Nanobody variants against an archaeal RNA-binding protein

The target is an RNA-binding protein from Archaea, or possibly one domain of it.

Target sequence: MNKLTIGSKCVIYSVASHDSIMKTTGIFRGFVALGEDTSLSIELGEEHGELKGKIRLIPMGSIAAVDVIELAEEEEEEDEGEKIYYS

Starting nanobody (VHH): QVQLQESGGGLVQAGGSLRLSCTTSGFTFPVISISWFRQAPGEEREFVGAINHLFGFTDYADSVKGRFTISRDNAKNTFYLQMNSLKTEDTAVYYCAKLEGLGFTHNPNADDYWGQGTQVTVSS

Predicted structure:
């Protein structure tokens, strides 16, 4: 695997306040600019209960680790690229 | 010993091109993301651009977008900053930096590892 493709199922481990790690499980949907920085856009999975299907934005600089659950095929990422412009 | 080392700086005429290198060494795992920053005399360090190979993502400051390109040579543990259409305003010391973890940030105060810098001077 050379890179994580859009549409892949993954777990993102990101640094939160006070040395804690936030665990986000879902589908990688692309990138969103928030101010001057870039965030990952993750569509939340069932592990997040009522937030399933919602988008979580995770600052790129906070990412400590990624577990790849299921890697998506390259063709699907072209359909997902349009979401990058909505933030 | 963890190290980032820049090279390739120098004097170039406006409109010219220059390629900087950032060589990484001593890291337990291959480096997948680095950022380039620059600092002109009397100015704060400013974000130039970054590459994250894991996500296949590159990001550039507006002032260099379309002129600068960041790339990676995994076999050599080296990242490149290709600078084209250089302007006198691009004159600065250029640094590569790495944030602990798998990401990057525009904030130079957050980066954990820094090279010593390489001078780029663009003459008119």
């Amino acid at each position: 695997m050379n890179k994580l493709t859009i549409g892949s199922k993954c777990v993102i481990y990101s640094v939160a306040s006070h040395d804690s790690i936030m665990k986000t499980t879902g589908i990688f949907r692309g990138f969103v600019a928030l101010g001057e920085d870039t965030s990952l856009s993750i569509e939340l999975g069932e592990e997040h209960g009522e937030l399933k299907g919602k988008i979580r934005l995770i600052p790129m600089g906070s990412i400590a680790a990624v577990d790849v659950i299921e890697l998506a095929e390259e063709e699907e990422e072209e359909d997902e690229g349009e979401k990058i412009y909505y933030s | 010993q963890v190290q980032l080392q820049e090279s390739g700086g120098g004097l170039v005429q406006a409109g010219g091109s220059l390629r900087l290198s950032c060589t990484t060494s001593g890291f337990t795992f291959p480096v997948i993301s680095i950022s380039w920053f620059r600092q002109a005399p009397g100015e704060e360090r400013e974000f130039v651009g970054a590459i994250n190979h894991l996500f296949g993502f590159t990001d550039y400051a507006d002032s260099v977008k379309g002129r600068f390109t960041i790339s990676r040579d995994n076999a050599k543990n080296t990242f490149y900053l290709q600078m084209n259409s250089l302007k006198t305003e691009d004159t600065a010391v250029y640094y590569c930096a790495k944030l602990e973890g798998l990401g990057f940030t525009h904030n130079p105060n957050a980066d954990d590892y820094w090279g010593q810098g390489t001078q780029v001077t663009v003459s008119s």

The site spans target strands (including F31, D37, T38, L40 and A64 to V66), helical residues M60 and G61, and loop residues N2 to L4, E36 and I63. The nanobody meets it with CDR2 and CDR3, resting its F55 among the target's hydrophobic side chains. Numbering runs sequentially along each chain and follows no antibody scheme.

All complexes here are modelled, and the binding outcomes drawn from them are predictions, not measurements. Each round makes one mutation in the working design, the best variant up to that point.

Round 1 tries G103M in CDR3, and the modelled interface deteriorates sharply. The glycine only grazes target M60 and I63, yet with methionine the nanobody has no reliable placement. The loop may lack room for a side chain here.

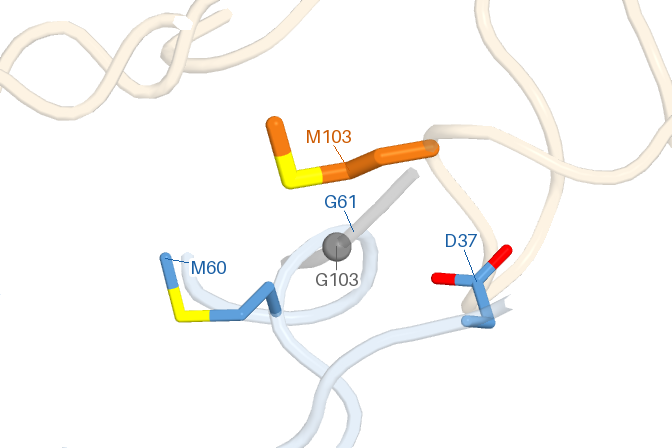
G103M near target D37, M60 and G61 (blue), with the old binder laid onto the new pose, the old residue in gray and the new in orange. Only one of the repeated predictions is pictured each time, with dashes for its possible hydrogen bonds; a bond that most other predictions lack is treated as absent in the text.

Round 2 tests G103F, which is far less likely to bind, by the model. No dependable complex emerges, so there are no new contacts to read. A rigid ring presumably meets the same obstacle as the flexible methionine.

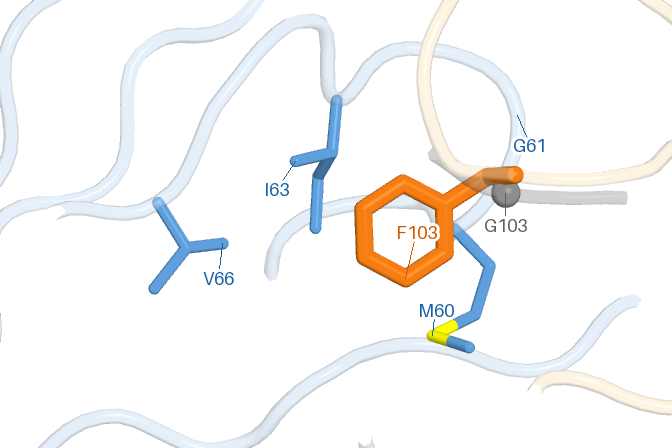
G103F with target M60, G61, I63 and V66.

In round 3, H53V in CDR2 leaves predicted binding about the same. Histidine and valine each just brush target K3, which suggests that neither contributes much. The working design keeps H53.

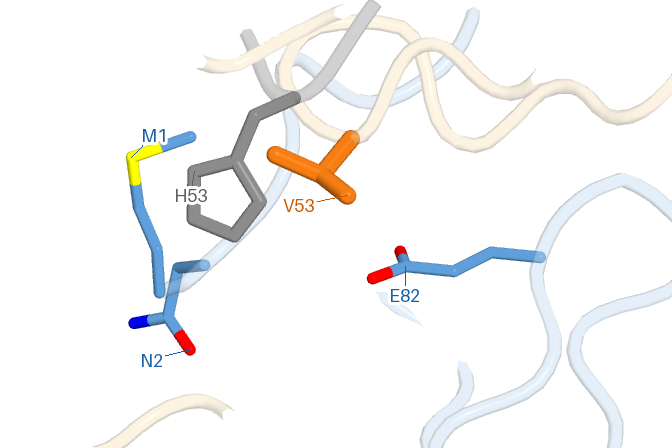
H53V with target M1, N2 and E82.

G103V, in round 4, is predicted to diminish binding greatly. Even this smaller side chain leaves the model unsure where the nanobody sits. Glycine fits tight spaces and adopts backbone angles that other residues resist, and either property could explain why all three replacements fare badly. G103 stays.

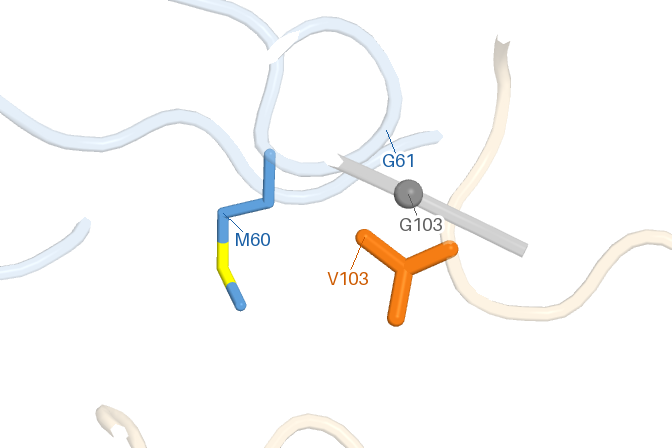
G103V near target M60 and G61, with the old binder overlaid on the new pose.

Round 5 makes H106R in CDR3, and the modelled interface improves. Like histidine, arginine lies against target E36 and hydrogen-bonds to its backbone, while its own backbone bonds to target D37. Packing against D37 is lost. Elsewhere, binder F55 trades target F28 for V66, binder F57 reaches target M60, and binder D59 loses its hydrogen bond to target T38. A positive charge plausibly suits this acidic stretch, although no salt bridge appears and the repacking may also matter. R106 joins the working design.

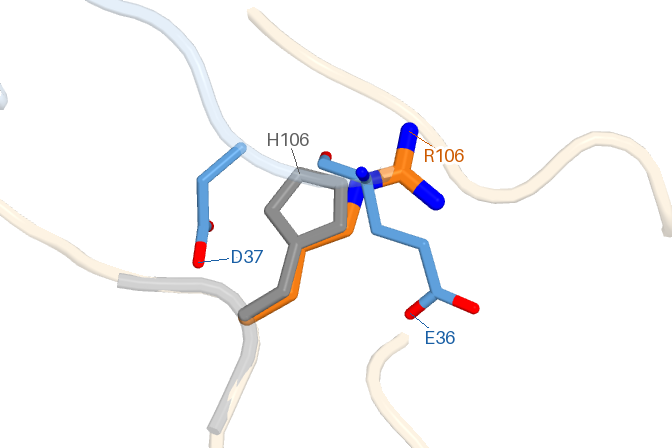
H106R beside target E36 and D37.

With F57Y in CDR2, round 6 gives a variant that is more likely to bind, by the model. The ring still rests on target F31, T38 and M60, and it now hydrogen-bonds to T38 as well. Tyrosine seems well matched to a spot where a hydrophobic surface borders a polar side chain. Y57 is carried forward.

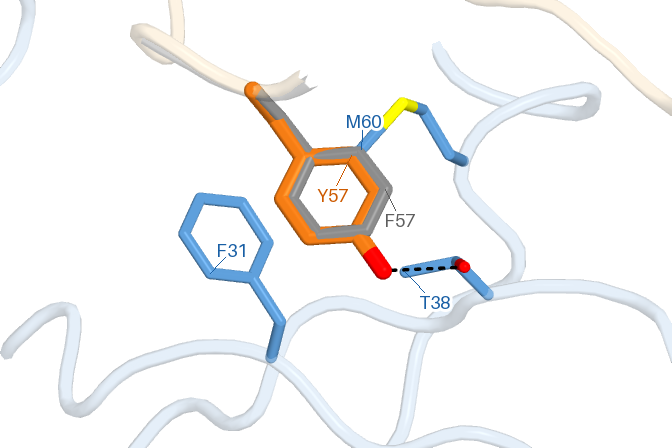
F57Y with target F31, T38 and M60.

Round 7 puts F104Y into CDR3, with no appreciable change in predicted binding. Both rings cover target M60, and the main-chain hydrogen bond to target G61 holds. Tyrosine adds a bond to target T38, but the nanobody also shifts on the target, perhaps offsetting that gain. F104 is retained.

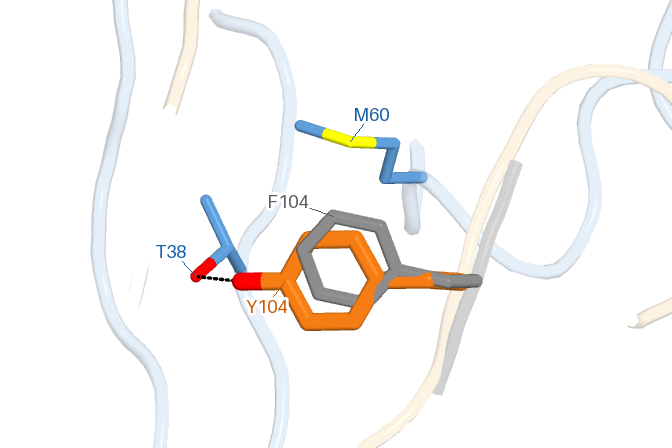
F104Y with target T38 and M60.

Round 8 tries L54I in CDR2, and the modelled interface deteriorates. Either residue makes the same backbone-to-backbone hydrogen bond with target L4, so the contacts do not explain the decline. Isoleucine branches closer to the main chain, which might strain that pairing. Leucine stays.

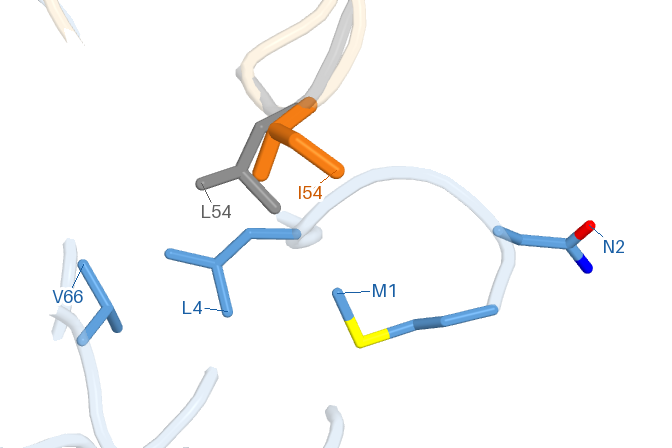
L54I with target M1, N2, L4 and V66.

In round 9, the CDR2 mutation D59R makes the nanobody much less likely to bind, by the model. In the working design the aspartate has only glancing contact with target E36 and T38, and with arginine no trustworthy complex is found. Its length or reversed charge may disturb the binder's own loops. An acidic target residue nearby is evidently not enough to favor arginine, and D59 remains.

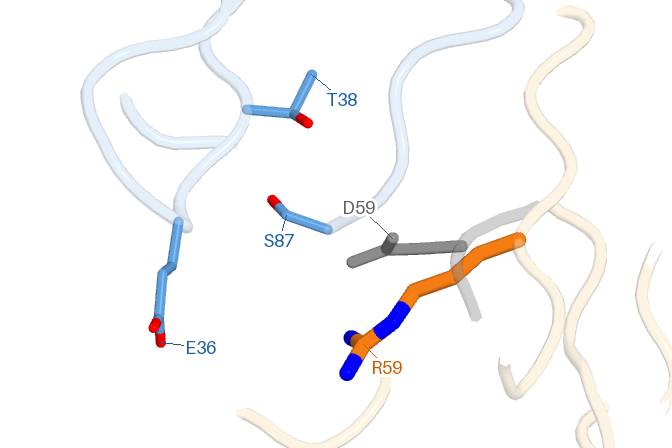
D59R with target E36, T38 and S87.

L102I, in CDR3, is the mutation in round 10, and it is predicted to diminish binding. Both isomers pair their backbone with target I63 and lie along I63, A64, A65 and V66. With the partners unchanged the cause is unclear, though leucine's shape may fit this nonpolar stretch more closely. L102 is kept.

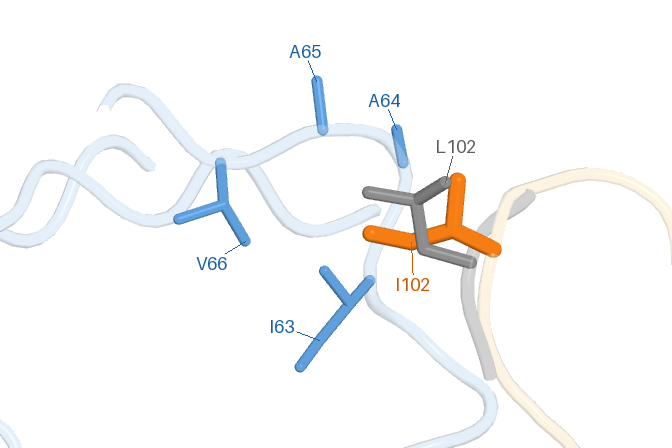
L102I along target I63, A64, A65 and V66.

Round 11 introduces Y57D, and the modelled interface deteriorates severely. Tyrosine covers target F31, T38 and M60 and bonds to T38, whereas the aspartate variant cannot be placed with confidence. Losing the ring and setting a charge against a largely hydrophobic patch are both likely costs. Y57 stays.

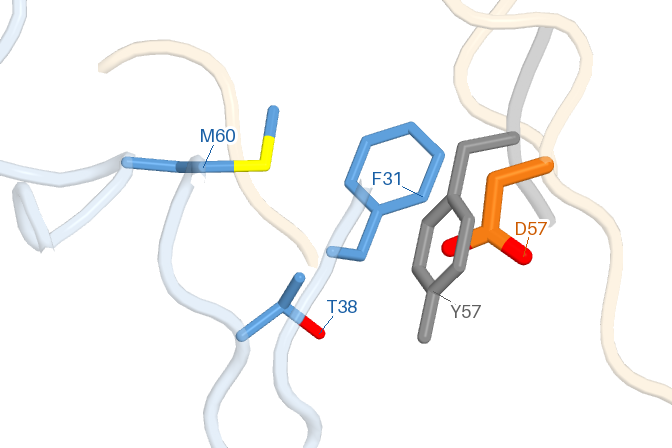
Y57D with target F31, T38 and M60.

After H53T in round 12, the nanobody is about as likely to bind as before, by the model. Old and new residues alike only skim target N2 and K3. Together with the valine result, this points to a tolerant position at the rim. The working design is unchanged.

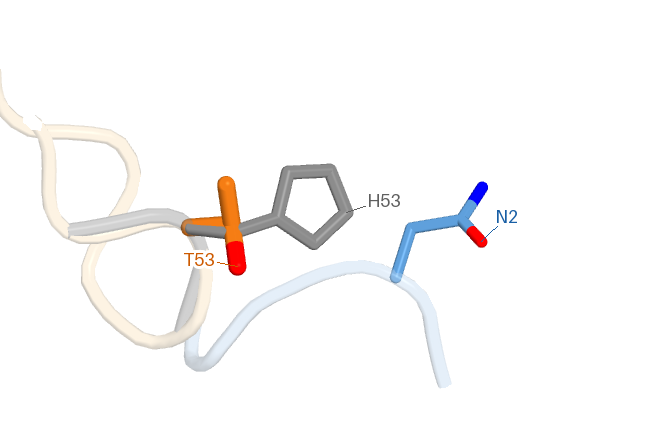
H53T near target N2.

Round 13 tests T105R in CDR3, and predicted binding falls steeply. Threonine hydrogen-bonds to target D37, while arginine gives up that bond and hardly reaches target G61. The nanobody moves: its R106 loses the backbone bond to target D37, its N52 comes off target M60, and its F55 swaps target V66 for F28. A short polar side chain appears to help hold the loop in register, so T105 remains.

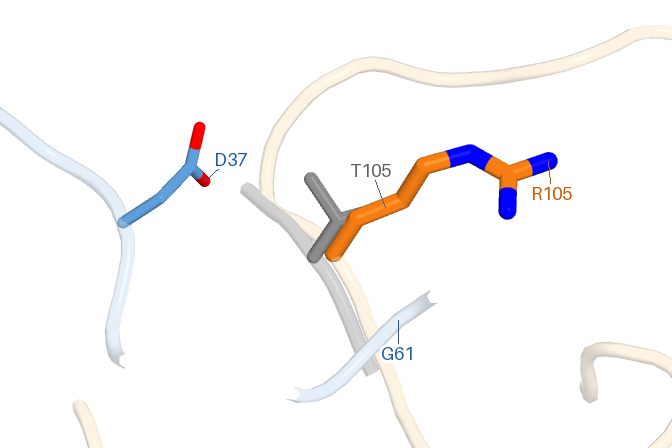
T105R with target D37 and G61.

Round 14 brings G56D in CDR2, which is predicted to boost binding. Glycine scarcely meets target K3, but aspartate lies against the lysine and forms a salt bridge with it. The gain probably comes from pairing a previously underused charge while the neighboring contacts stay intact. D56 enters the working design.

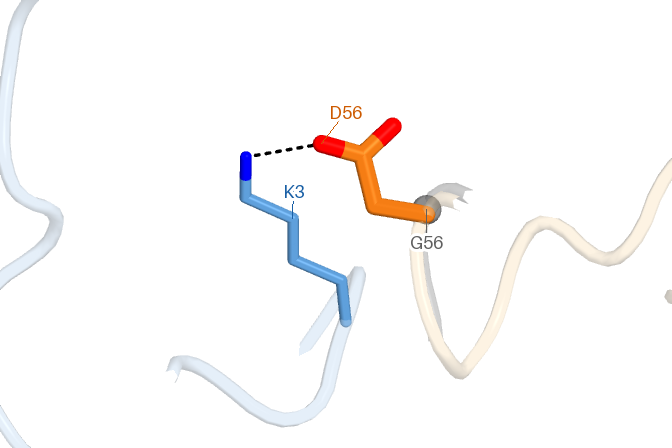
G56D beside target K3.

In round 15, I34L in CDR1 leaves the modelled interface essentially as it was. Neither residue has a lasting contact with the target, consistent with a conservative swap away from the binding surface. I34 is kept.

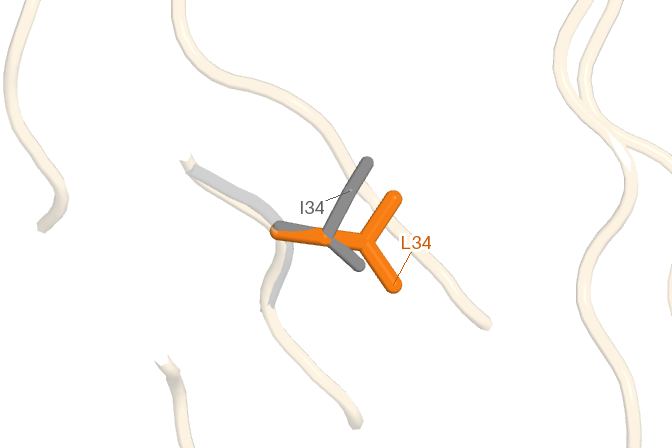
I34L, with no target residue close enough to draw.

F104N, in round 16, is far less likely to bind, by the model. Phenylalanine sits on target M60 and pairs its backbone with target G61, while the asparagine variant finds no convincing placement. Since tyrosine is tolerated here, the aromatic ring looks like the important feature. F104 stays.

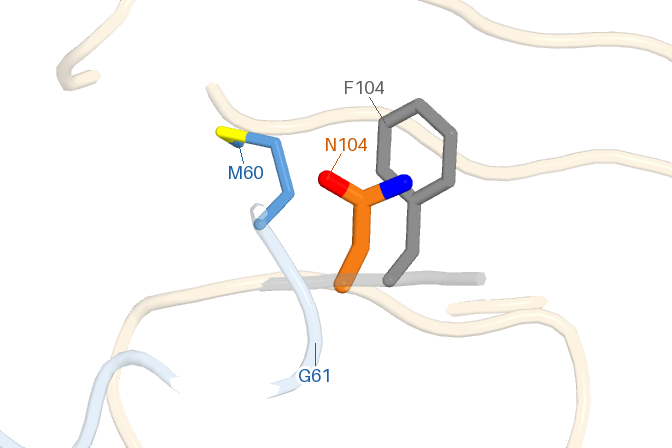
F104N with target M60 and G61.

Round 17 tries Y57W, and the modelled interface deteriorates greatly. Tryptophan keeps the packing on target F31, T38 and M60 and even a hydrogen bond to T38, so the contacts offer no explanation. The larger ring system may fit poorly where a single ring sits comfortably. Tyrosine is retained.

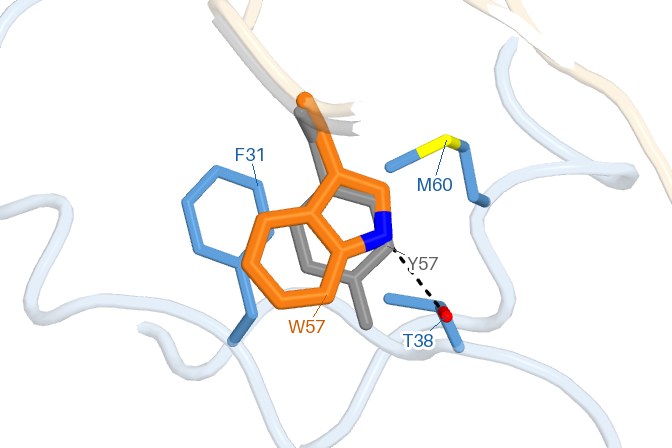
Y57W with target F31, T38 and M60.

Round 18 makes R106K, which is predicted to diminish binding by a wide margin. Lysine reproduces arginine's contacts with target E36 and D37, leaving the drop unexplained by them. Positive charge alone seems insufficient, and arginine's long reach and flat guanidinium group may offer a fit that lysine and histidine lack. R106 remains.

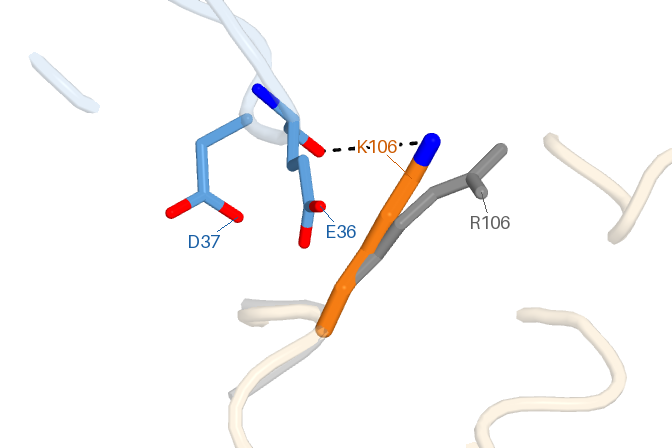
R106K beside target E36 and D37.

With L102M in round 19, the nanobody is less likely to bind, by the model. Methionine keeps the backbone bond to target I63 and the packing on A64 to V66, but no longer packs against I63. Binder F55 also loses target M60 and V66, while binder L54 settles against target L4 and V66. As with isoleucine, a side chain of similar size but different shape seems to suit this surface less well. L102 stays.

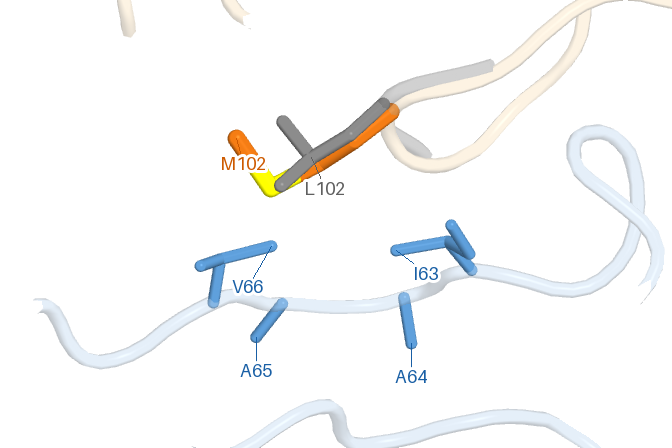
L102M along target I63, A64, A65 and V66.

The best design overall carries G56D, F57Y and H106R. By the model it is far more likely to bind than the starting nanobody, and its interface is predicted with confidence.

Final sequence: QVQLQESGGGLVQAGGSLRLSCTTSGFTFPVISISWFRQAPGEEREFVGAINHLFDYTDYADSVKGRFTISRDNAKNTFYLQMNSLKTEDTAVYYCAKLEGLGFTRNPNADDYWGQGTQVTVSS

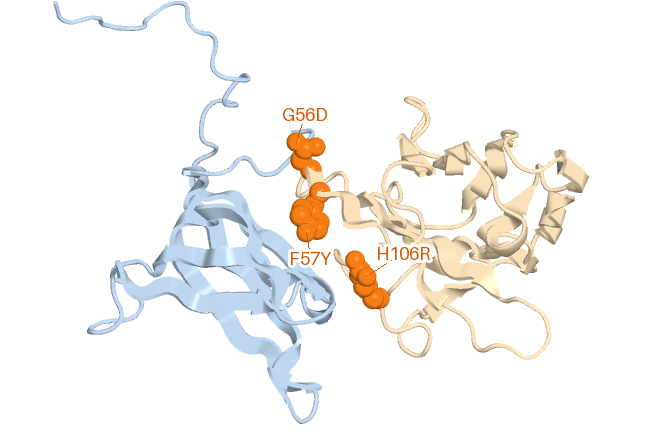
The whole final complex, with the target pale blue, the binder pale orange and the side chains that differ from the start as orange spheres.

The predictions favor a binder that covers the target's hydrophobic patch with closely fitted side chains. Binder F55, never varied here, lies against target L4, F31, L40, M60, I63 and V66. Around it, the model prefers tyrosine at binder position 57 for target F31, T38 and M60, leucine at 102 along target I63 to V66, and phenylalanine or tyrosine at 104 over target M60. Backbone hydrogen bonds from binder L54, L102 and F104 tie the loops to target L4, I63 and G61, respectively.

At the polar edges, the predictions favor aspartate at binder position 56 opposite target K3, threonine at 105 for target D37, and arginine at 106 against target E36. They disfavor giving binder G103 a side chain, putting arginine at 59 or 105, removing the ring at 57 or 104, and enlarging it to tryptophan at 57. Binder positions 34 and 53 tolerate the swaps tried. Within the interface, even conservative changes such as L54I, L102I and R106K lower predicted binding while keeping the same contacts.